# Reshaping a nanobody against YfcL

The target, YfcL protein from Alteromonadaceae (possibly one domain of it): MCESVNSDVAKQKFDDFVDATQAYLDGVVVYGNDQELFIASYLTGHFSLVGSNALGLDDYSLAALNRYMLESLEKAYANNEVQGQDQVQVSALWQRLFVEADVLA

The starting binder, a 115-residue nanobody: QVQLQESGGGLVQAGGSLRLSCAASGSIPSSNIWTWYRQAPGKQREWVATMYSNGSTLYASSVEGRFTLSRDNAKNTVYLQMNSLKPEDTAVYYCNLFQLLTEYWGQGTQVTVSS

Predicted starting complex, target first:
């Protein structure tokens, strides 16, 4: 009973985090200035792809989602898709959206 | 420019309850994330709980089931209801607001749980 509920709880936490993150990013599109819009839109592209891939793999771990995001951003940075202060702001935005440090321990 | 003020801390016996508040002065855009952290003496600051702009909440495993976040949007205030308190919950609790790529911190409120 508890193990089955824990698996369902993990899926619910994953879905809730995805929904909350998307709602936050959508709000920046509406209320943000040009730089905030650019940073949020850039992160949204990565988040949408990574989230879709996680669903396709049936991998509902928040730790895995974070790992996929960091890998996605690292690859983009290595290809110079964004540079300098924009990289810093993109990474900082992701770090503030993803606050579940316990998952990594 | 936003300023945060925590309140509601104090001394309580183990098993007791406290309700922390964090009130913001100034304008709060809809893209916001409210987070509580805590720091005990000699330890690193620890994430406690987060409320996202759509109302979703996420809790550290050490407090899940005992602590509850809620919000009063009319007052620009979030609350942390802390039940079944334990001595290990003793810490300074900090409120954090992140909105539109900007981070704000409160000064903290002391919570002390005696055995």

The site is mostly helical. It includes the target's nonpolar F17, A20, V28, L93 and L97, its aromatic Y24, and the charged K13, D16, E36 and R96, with V99 on an adjoining loop. Numbering runs sequentially along each chain and follows no antibody scheme.

All structures and outcomes here are computed, so they are plausible predictions that no measurement has verified. Each mutant is made from and compared with the reference, the best design so far.

## 1. N54→W/E103→S

Q: What happens when the binder takes N54→W in CDR2 and E103→S in CDR3?

A: A large loss of affinity is predicted. In the reference, N54 rests against target A20 and A23, and E103 forms a salt bridge with target R96. Tryptophan adds bulk and serine removes the charge, but the mutant has no reliable pose to show which matters.

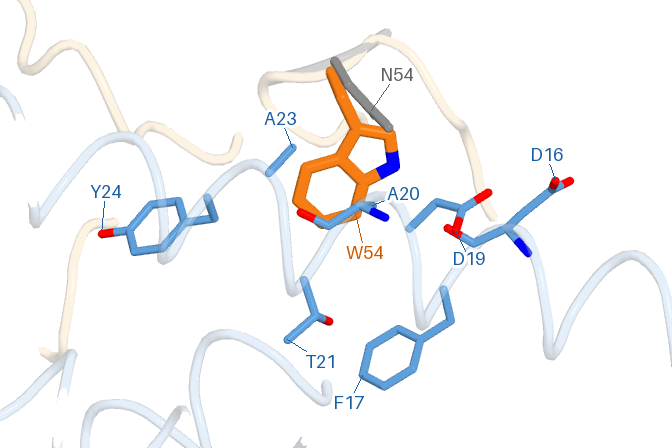
N54→W overlaid on the reference pose near target A20 and A23, with the old side chain gray, the new one orange and target residues blue. Only one of the repeated predictions is pictured each time, with dashes for its possible hydrogen bonds; the discussion ignores those that don't recur across predictions.

## 2. I33→T

Q: How does the binder fare with I33→T in CDR1?

A: The swap is expected to reduce affinity. I33 lies against target Y24 and L97. Threonine keeps the branched shape but is smaller and polar, probably a poorer match for these neighbors, though its placement is uncertain.

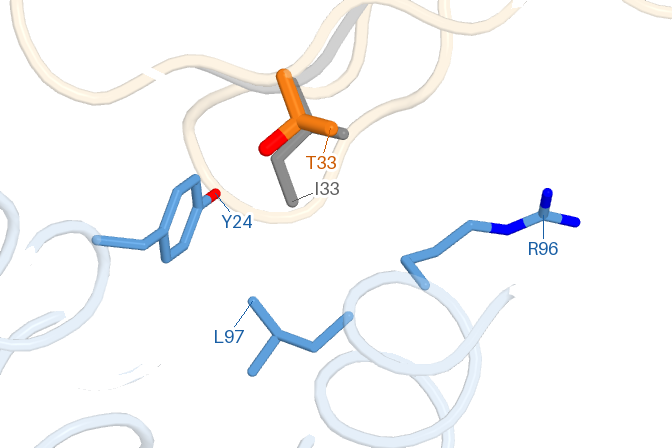
I33→T overlaid on the reference pose, with target Y24, R96 and L97.

## 3. S31→R/Y52→F

Q: What follows from pairing S31→R in CDR1 with Y52→F in CDR2?

A: Predicted affinity falls sharply. Binder S31 hydrogen-bonds to the backbone of target Y24 and sits against G27, where arginine may be too long. Binder Y52 covers target F17 and A20 and bonds to the L97 backbone, which phenylalanine's ring cannot do. No dependable complex emerges, and neither swap can be singled out.

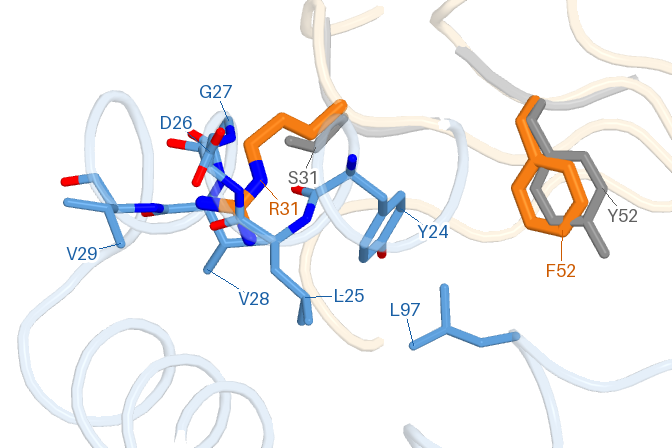
S31→R/Y52→F overlaid on the reference pose, with target Y24, G27 and L97.

## 4. S31→K/S56→K/L100→M

Q: And S31→K/S56→K/L100→M, one swap in each CDR?

A: By the model, this mutant is much less likely to bind. Binder S56 only grazes target D16 and A20, while L100 touches target V28 and bonds to Y24 through its own backbone. Lysine at 56 might complement D16, and lysine at 31 might crowd the helix, but the pose is too uncertain to test either idea.

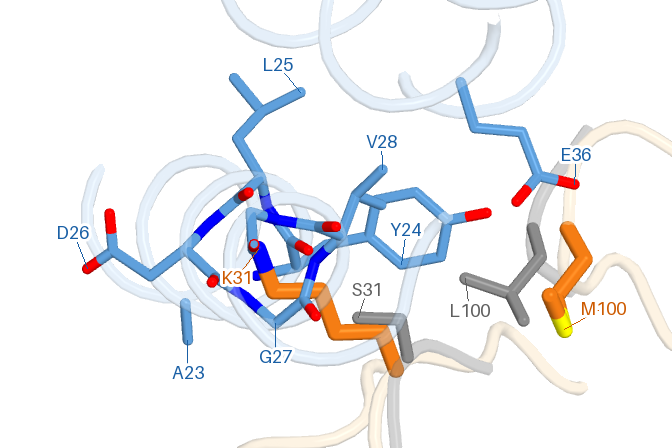
S31→K and L100→M overlaid on the reference pose, with target Y24, G27 and V28.

## 5. E103→S

Q: What does E103→S do by itself?

A: It is predicted to be highly damaging. Serine is too short and neutral to reproduce glutamate's packing and salt bridge with target R96, and the model finds no firm placement. This swap alone could account for mutant 1, leaving the effect of N54→W unknown.

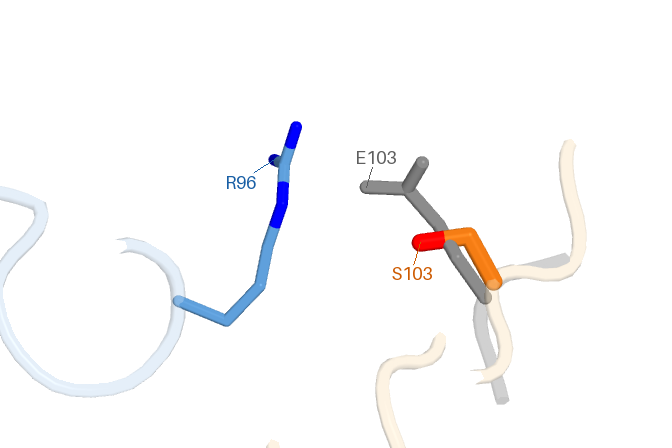
E103→S overlaid on the reference pose beside target R96.

## 6. S31→T/N54→L/L100→Y

Q: How does the binder respond to S31→T/N54→L/L100→Y?

A: The model predicts a large loss. The original residues meet one target helix, at Y24 and G27, at A20 and A23, and at V28, respectively. The swaps add a branch, remove an amide and introduce a ring. Crowding is conceivable, but without a credible pose the cause stays open.

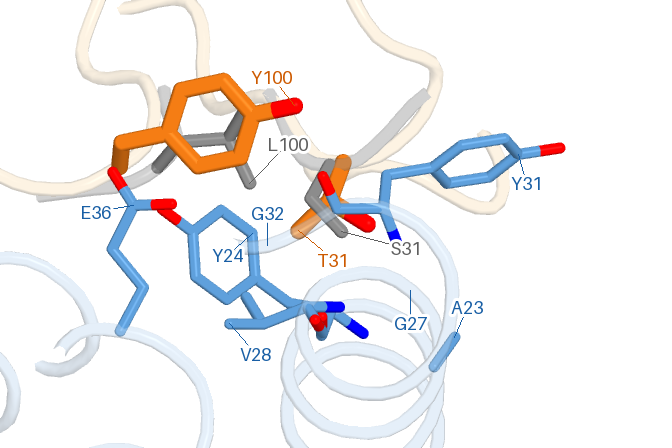
L100→Y and S31→T overlaid on the reference pose, with target Y24, G27 and V28.

## 7. Y52→M/L100→A

Q: What about Y52→M in CDR2 with L100→A in CDR3?

A: Together they are expected to reduce affinity greatly. Methionine gives up the ring against target F17 and A20 and the hydroxyl that reaches L97. Alanine shortens the side chain facing target V28. The mutant does not dock convincingly, and the two effects cannot be separated.

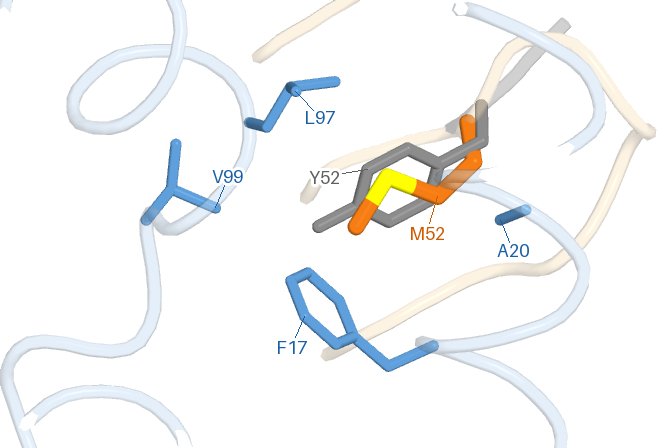
Y52→M overlaid on the reference pose, with target F17, A20, L97 and V99.

## 8. S31→R/N32→R/N54→F

Q: Where does S31→R/N32→R/N54→F, in CDR1 and CDR2, lead?

A: Predicted affinity drops steeply. Binder N32 only brushes target Y24, but S31 and N54 sit close to its helix. Two adjacent arginines and an aromatic ring may be hard to fit there, although no trustworthy pose confirms this.

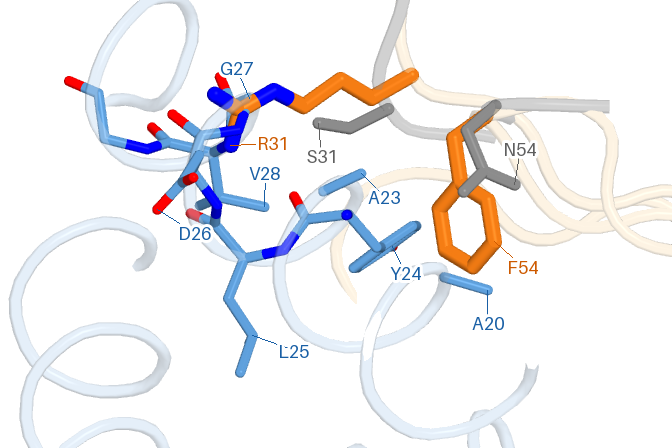
N54→F and S31→R overlaid on the reference pose, with target A20, A23, Y24 and G27.

## 9. F98→L

Q: What is the effect of F98→L in CDR3?

A: A large gain is predicted, and this mutant becomes the reference. Phenylalanine touches target Y24, L93 and R96; leucine keeps Y24 and R96 and lets go of L93. Elsewhere, binder T35 gains a hydrogen bond to R96, W47 reaches target D102, and L100 reaches target E36. The smaller, still hydrophobic side chain probably lets the surrounding surfaces settle together.

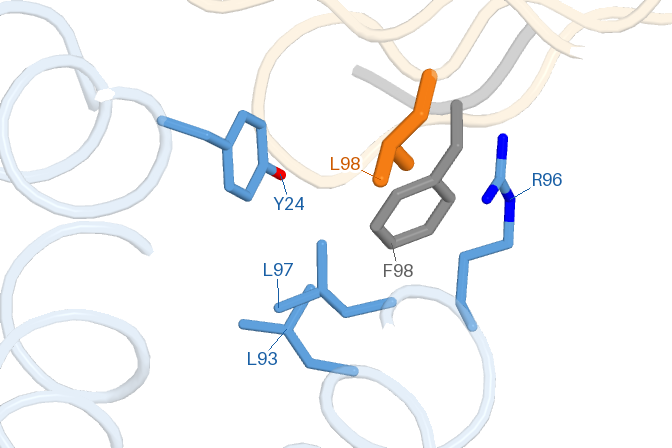
F98→L with target Y24, L93, R96 and L97.

## 10. N54→H/L58→E

Q: With L98 in place, what do N54→H/L58→E in CDR2 bring?

A: The pair is predicted to be severely damaging. In the reference, N54 touches target A20 and L58 lies along target K13. Glutamate might seem a natural partner for lysine, but leucine may be using its nonpolar stem. The binder's position is unresolved, so histidine could equally be responsible.

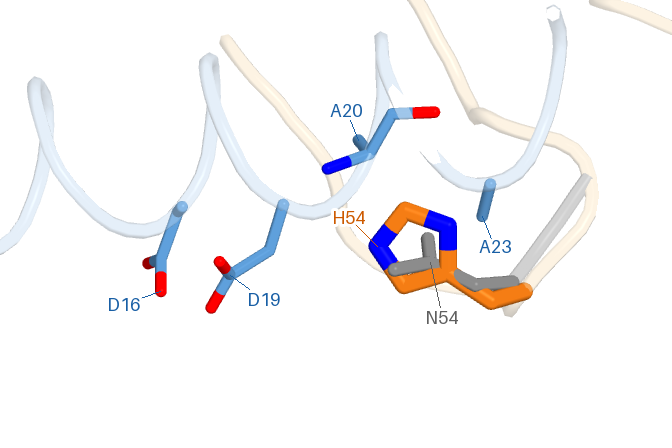
N54→H overlaid on the reference pose, with target D16, D19, A20 and A23.

## 11. S31→G/S56→E

Q: How does S31→G in CDR1 combine with S56→E in CDR2?

A: The mutant is far less likely to bind, by the model. Binder S31 bonds to the backbone of target Y24 and V28, whereas glycine hardly meets Y24. E56 gains contact with target A20 and D16, but brings negative charge beside that aspartate. Lost bonds and repulsion may both outweigh a new contact between binder P29 and target Y31.

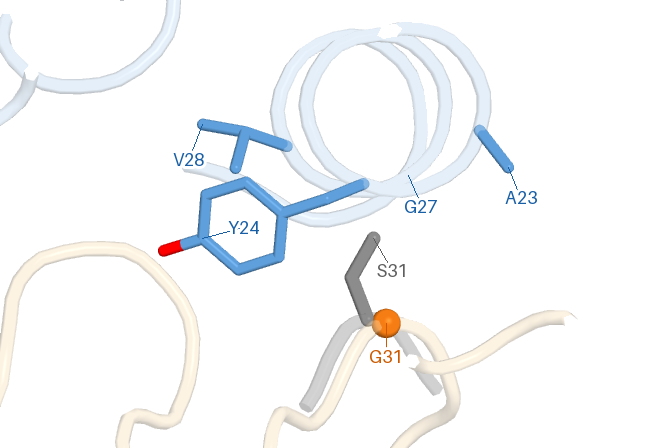
S31→G with target A23, Y24, G27 and V28.

## 12. L101→S

Q: What comes of L101→S in CDR3?

A: The result is a large predicted loss. Binder L101 nestles among target V28, E36, I39 and L93, a mostly hydrophobic group. Small, polar serine would probably leave that space unfilled, and the model no longer places the binder with confidence.

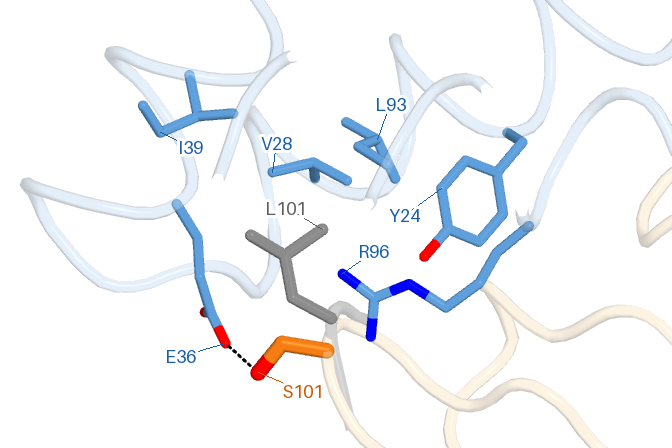
L101→S with target V28, E36, I39 and L93.

## 13. I33→L/L58→V

Q: What do I33→L in CDR1 and L58→V in CDR2 do together?

A: They are predicted to be tolerated, with about no change, and are not carried forward. Binder L33 keeps target Y24 and adds L97, while V58 leaves K13 and only skims V99. Binder Y52 and L98 gain hydrogen bonds to target L97 and Y24, but S31 loses its bond to V28 and E64 its salt bridge with K13. These changes appear to cancel.

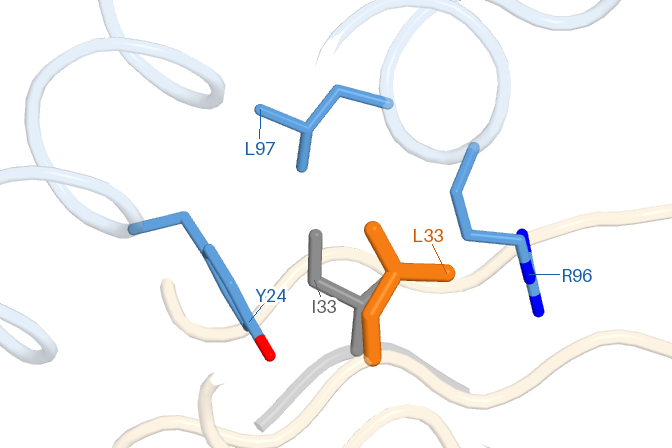
I33→L with target Y24, R96 and L97.

## 14. L58→I/L100→M

Q: How do L58→I in CDR2 and L100→M in CDR3 compare with the reference?

A: Predicted affinity falls. Binder I58 holds no lasting contact where leucine meets target K13, perhaps because it branches closer to the backbone. M100 keeps the backbone bond to target Y24 and most packing, but loses G32. Binder S30, W47 and L101 also lose target Y31, D102 and V28, respectively. Neither swap is isolated.

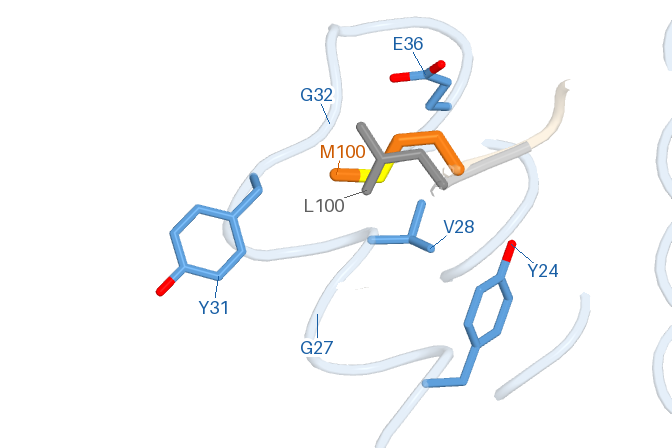
L100→M with target Y24, V28, Y31, G32 and E36.

## 15. S31→N/L100→G

Q: What happens with S31→N in CDR1 and L100→G in CDR3?

A: The pair is expected to enhance affinity and joins the reference. Binder N31 bonds to the backbone of target Y24 and rests on Y24 and G27, without serine's bond to V28. G100 sheds leucine's packing but keeps the bond to Y24, which needs no side chain. The three peripheral contacts lost in mutant 14 disappear here too, so contacts do not explain the gain. Glycine's flexibility may help, but the credit belongs to the pair.

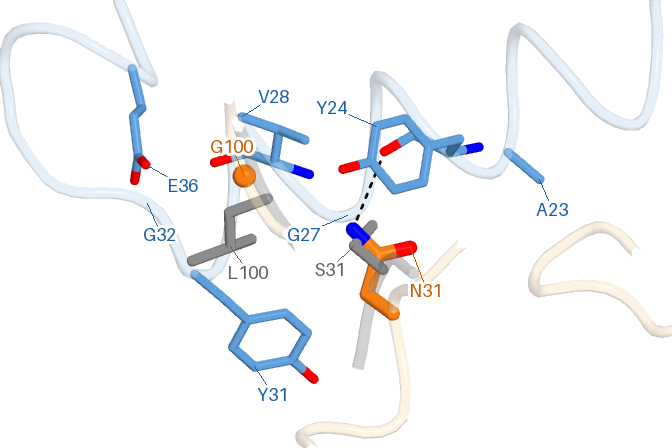
L100→G and S31→N with target Y24, G27, V28 and E36.

## 16. Y52→F/S56→V/L58→M

Q: What does Y52→F/S56→V/L58→M, all in CDR2, produce?

A: The trio is predicted to be advantageous and gives a new reference. Binder F52 touches target F17, A20 and V99, where this reference's tyrosine meets only A20. V56 settles onto A20, M58 adds V99 to K13 and F17, and binder W47 gains target A101. Broader hydrophobic coverage is the likely reason, though individual shares are unknown. Y52→F also appears in mutant 3, so its value depends on context or S31→R causes that loss.

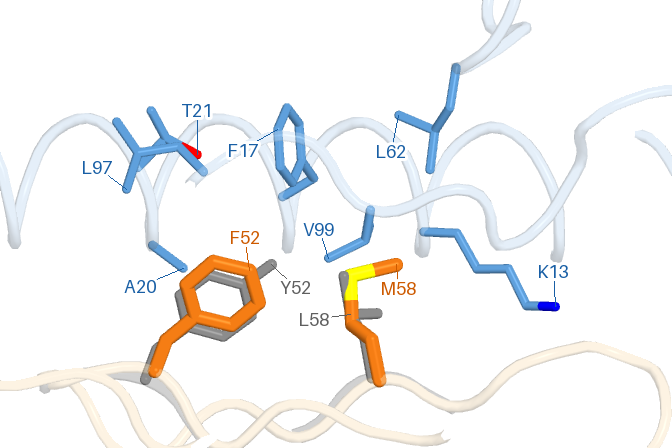
Y52→F and L58→M with target K13, F17, A20 and V99.

## 17. E103→I

Q: How does this reference take E103→I in CDR3?

A: The model makes binding less likely, and the reference stays. Isoleucine still lies against target R96 but cannot form the salt bridge. Together with the serine result, this suggests that glutamate's charge supplies something packing cannot replace.

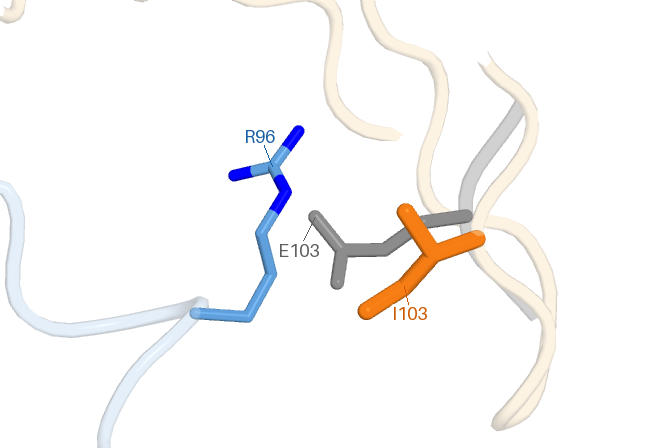
E103→I beside target R96.

## The best design and what the target favors

Mutant 16 is the overall best. It carries S31→N/Y52→F/S56→V/L58→M/F98→L/L100→G, with a confidently modelled interface and a large predicted gain over the start.

Its sequence: QVQLQESGGGLVQAGGSLRLSCAASGSIPSNNIWTWYRQAPGKQREWVATMFSNGVTMYASSVEGRFTLSRDNAKNTVYLQMNSLKPEDTAVYYCNLLQGLTEYWGQGTQVTVSS

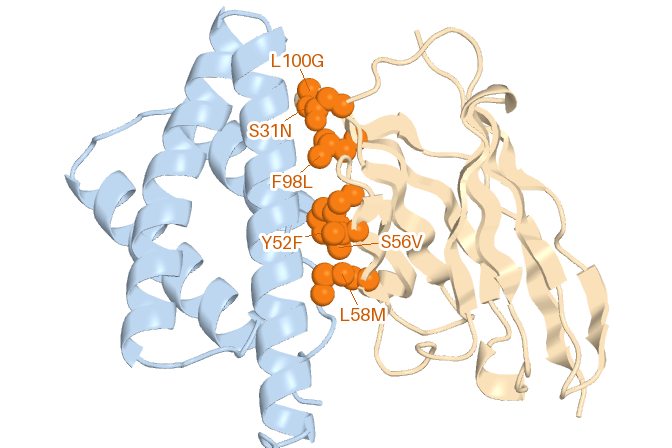
The whole final complex, with the target pale blue, the binder pale orange and side chains that differ from the start as orange spheres.

The predictions favor a binder that surrounds target R96, with glutamate at 103 for the salt bridge and hydrogen bonds from T35, N96 and the backbone of I33. They favor leucine over phenylalanine at binder 98, leucine at 101 against target I39 and L93, and a hydrophobic residue at 33 against Y24. These preferences at 33, 98, 101 and 103 rest on single swaps.

Combined swaps suggest the rest. The model favors a compact hydrogen-bonding residue at binder 31 for the backbone of target Y24, with N31 accompanied by G100. It also favors nonpolar F52, V56 and M58 over the patch formed by target F17, A20 and V99, alongside the retained N54, W47 and E64.

The predictions argue against removing the charge at binder 103 or putting small polar residues at 33 or 101. More tentatively, they disfavor long basic side chains at 31, bulky replacements at 54, and an acid at 56 beside target D16.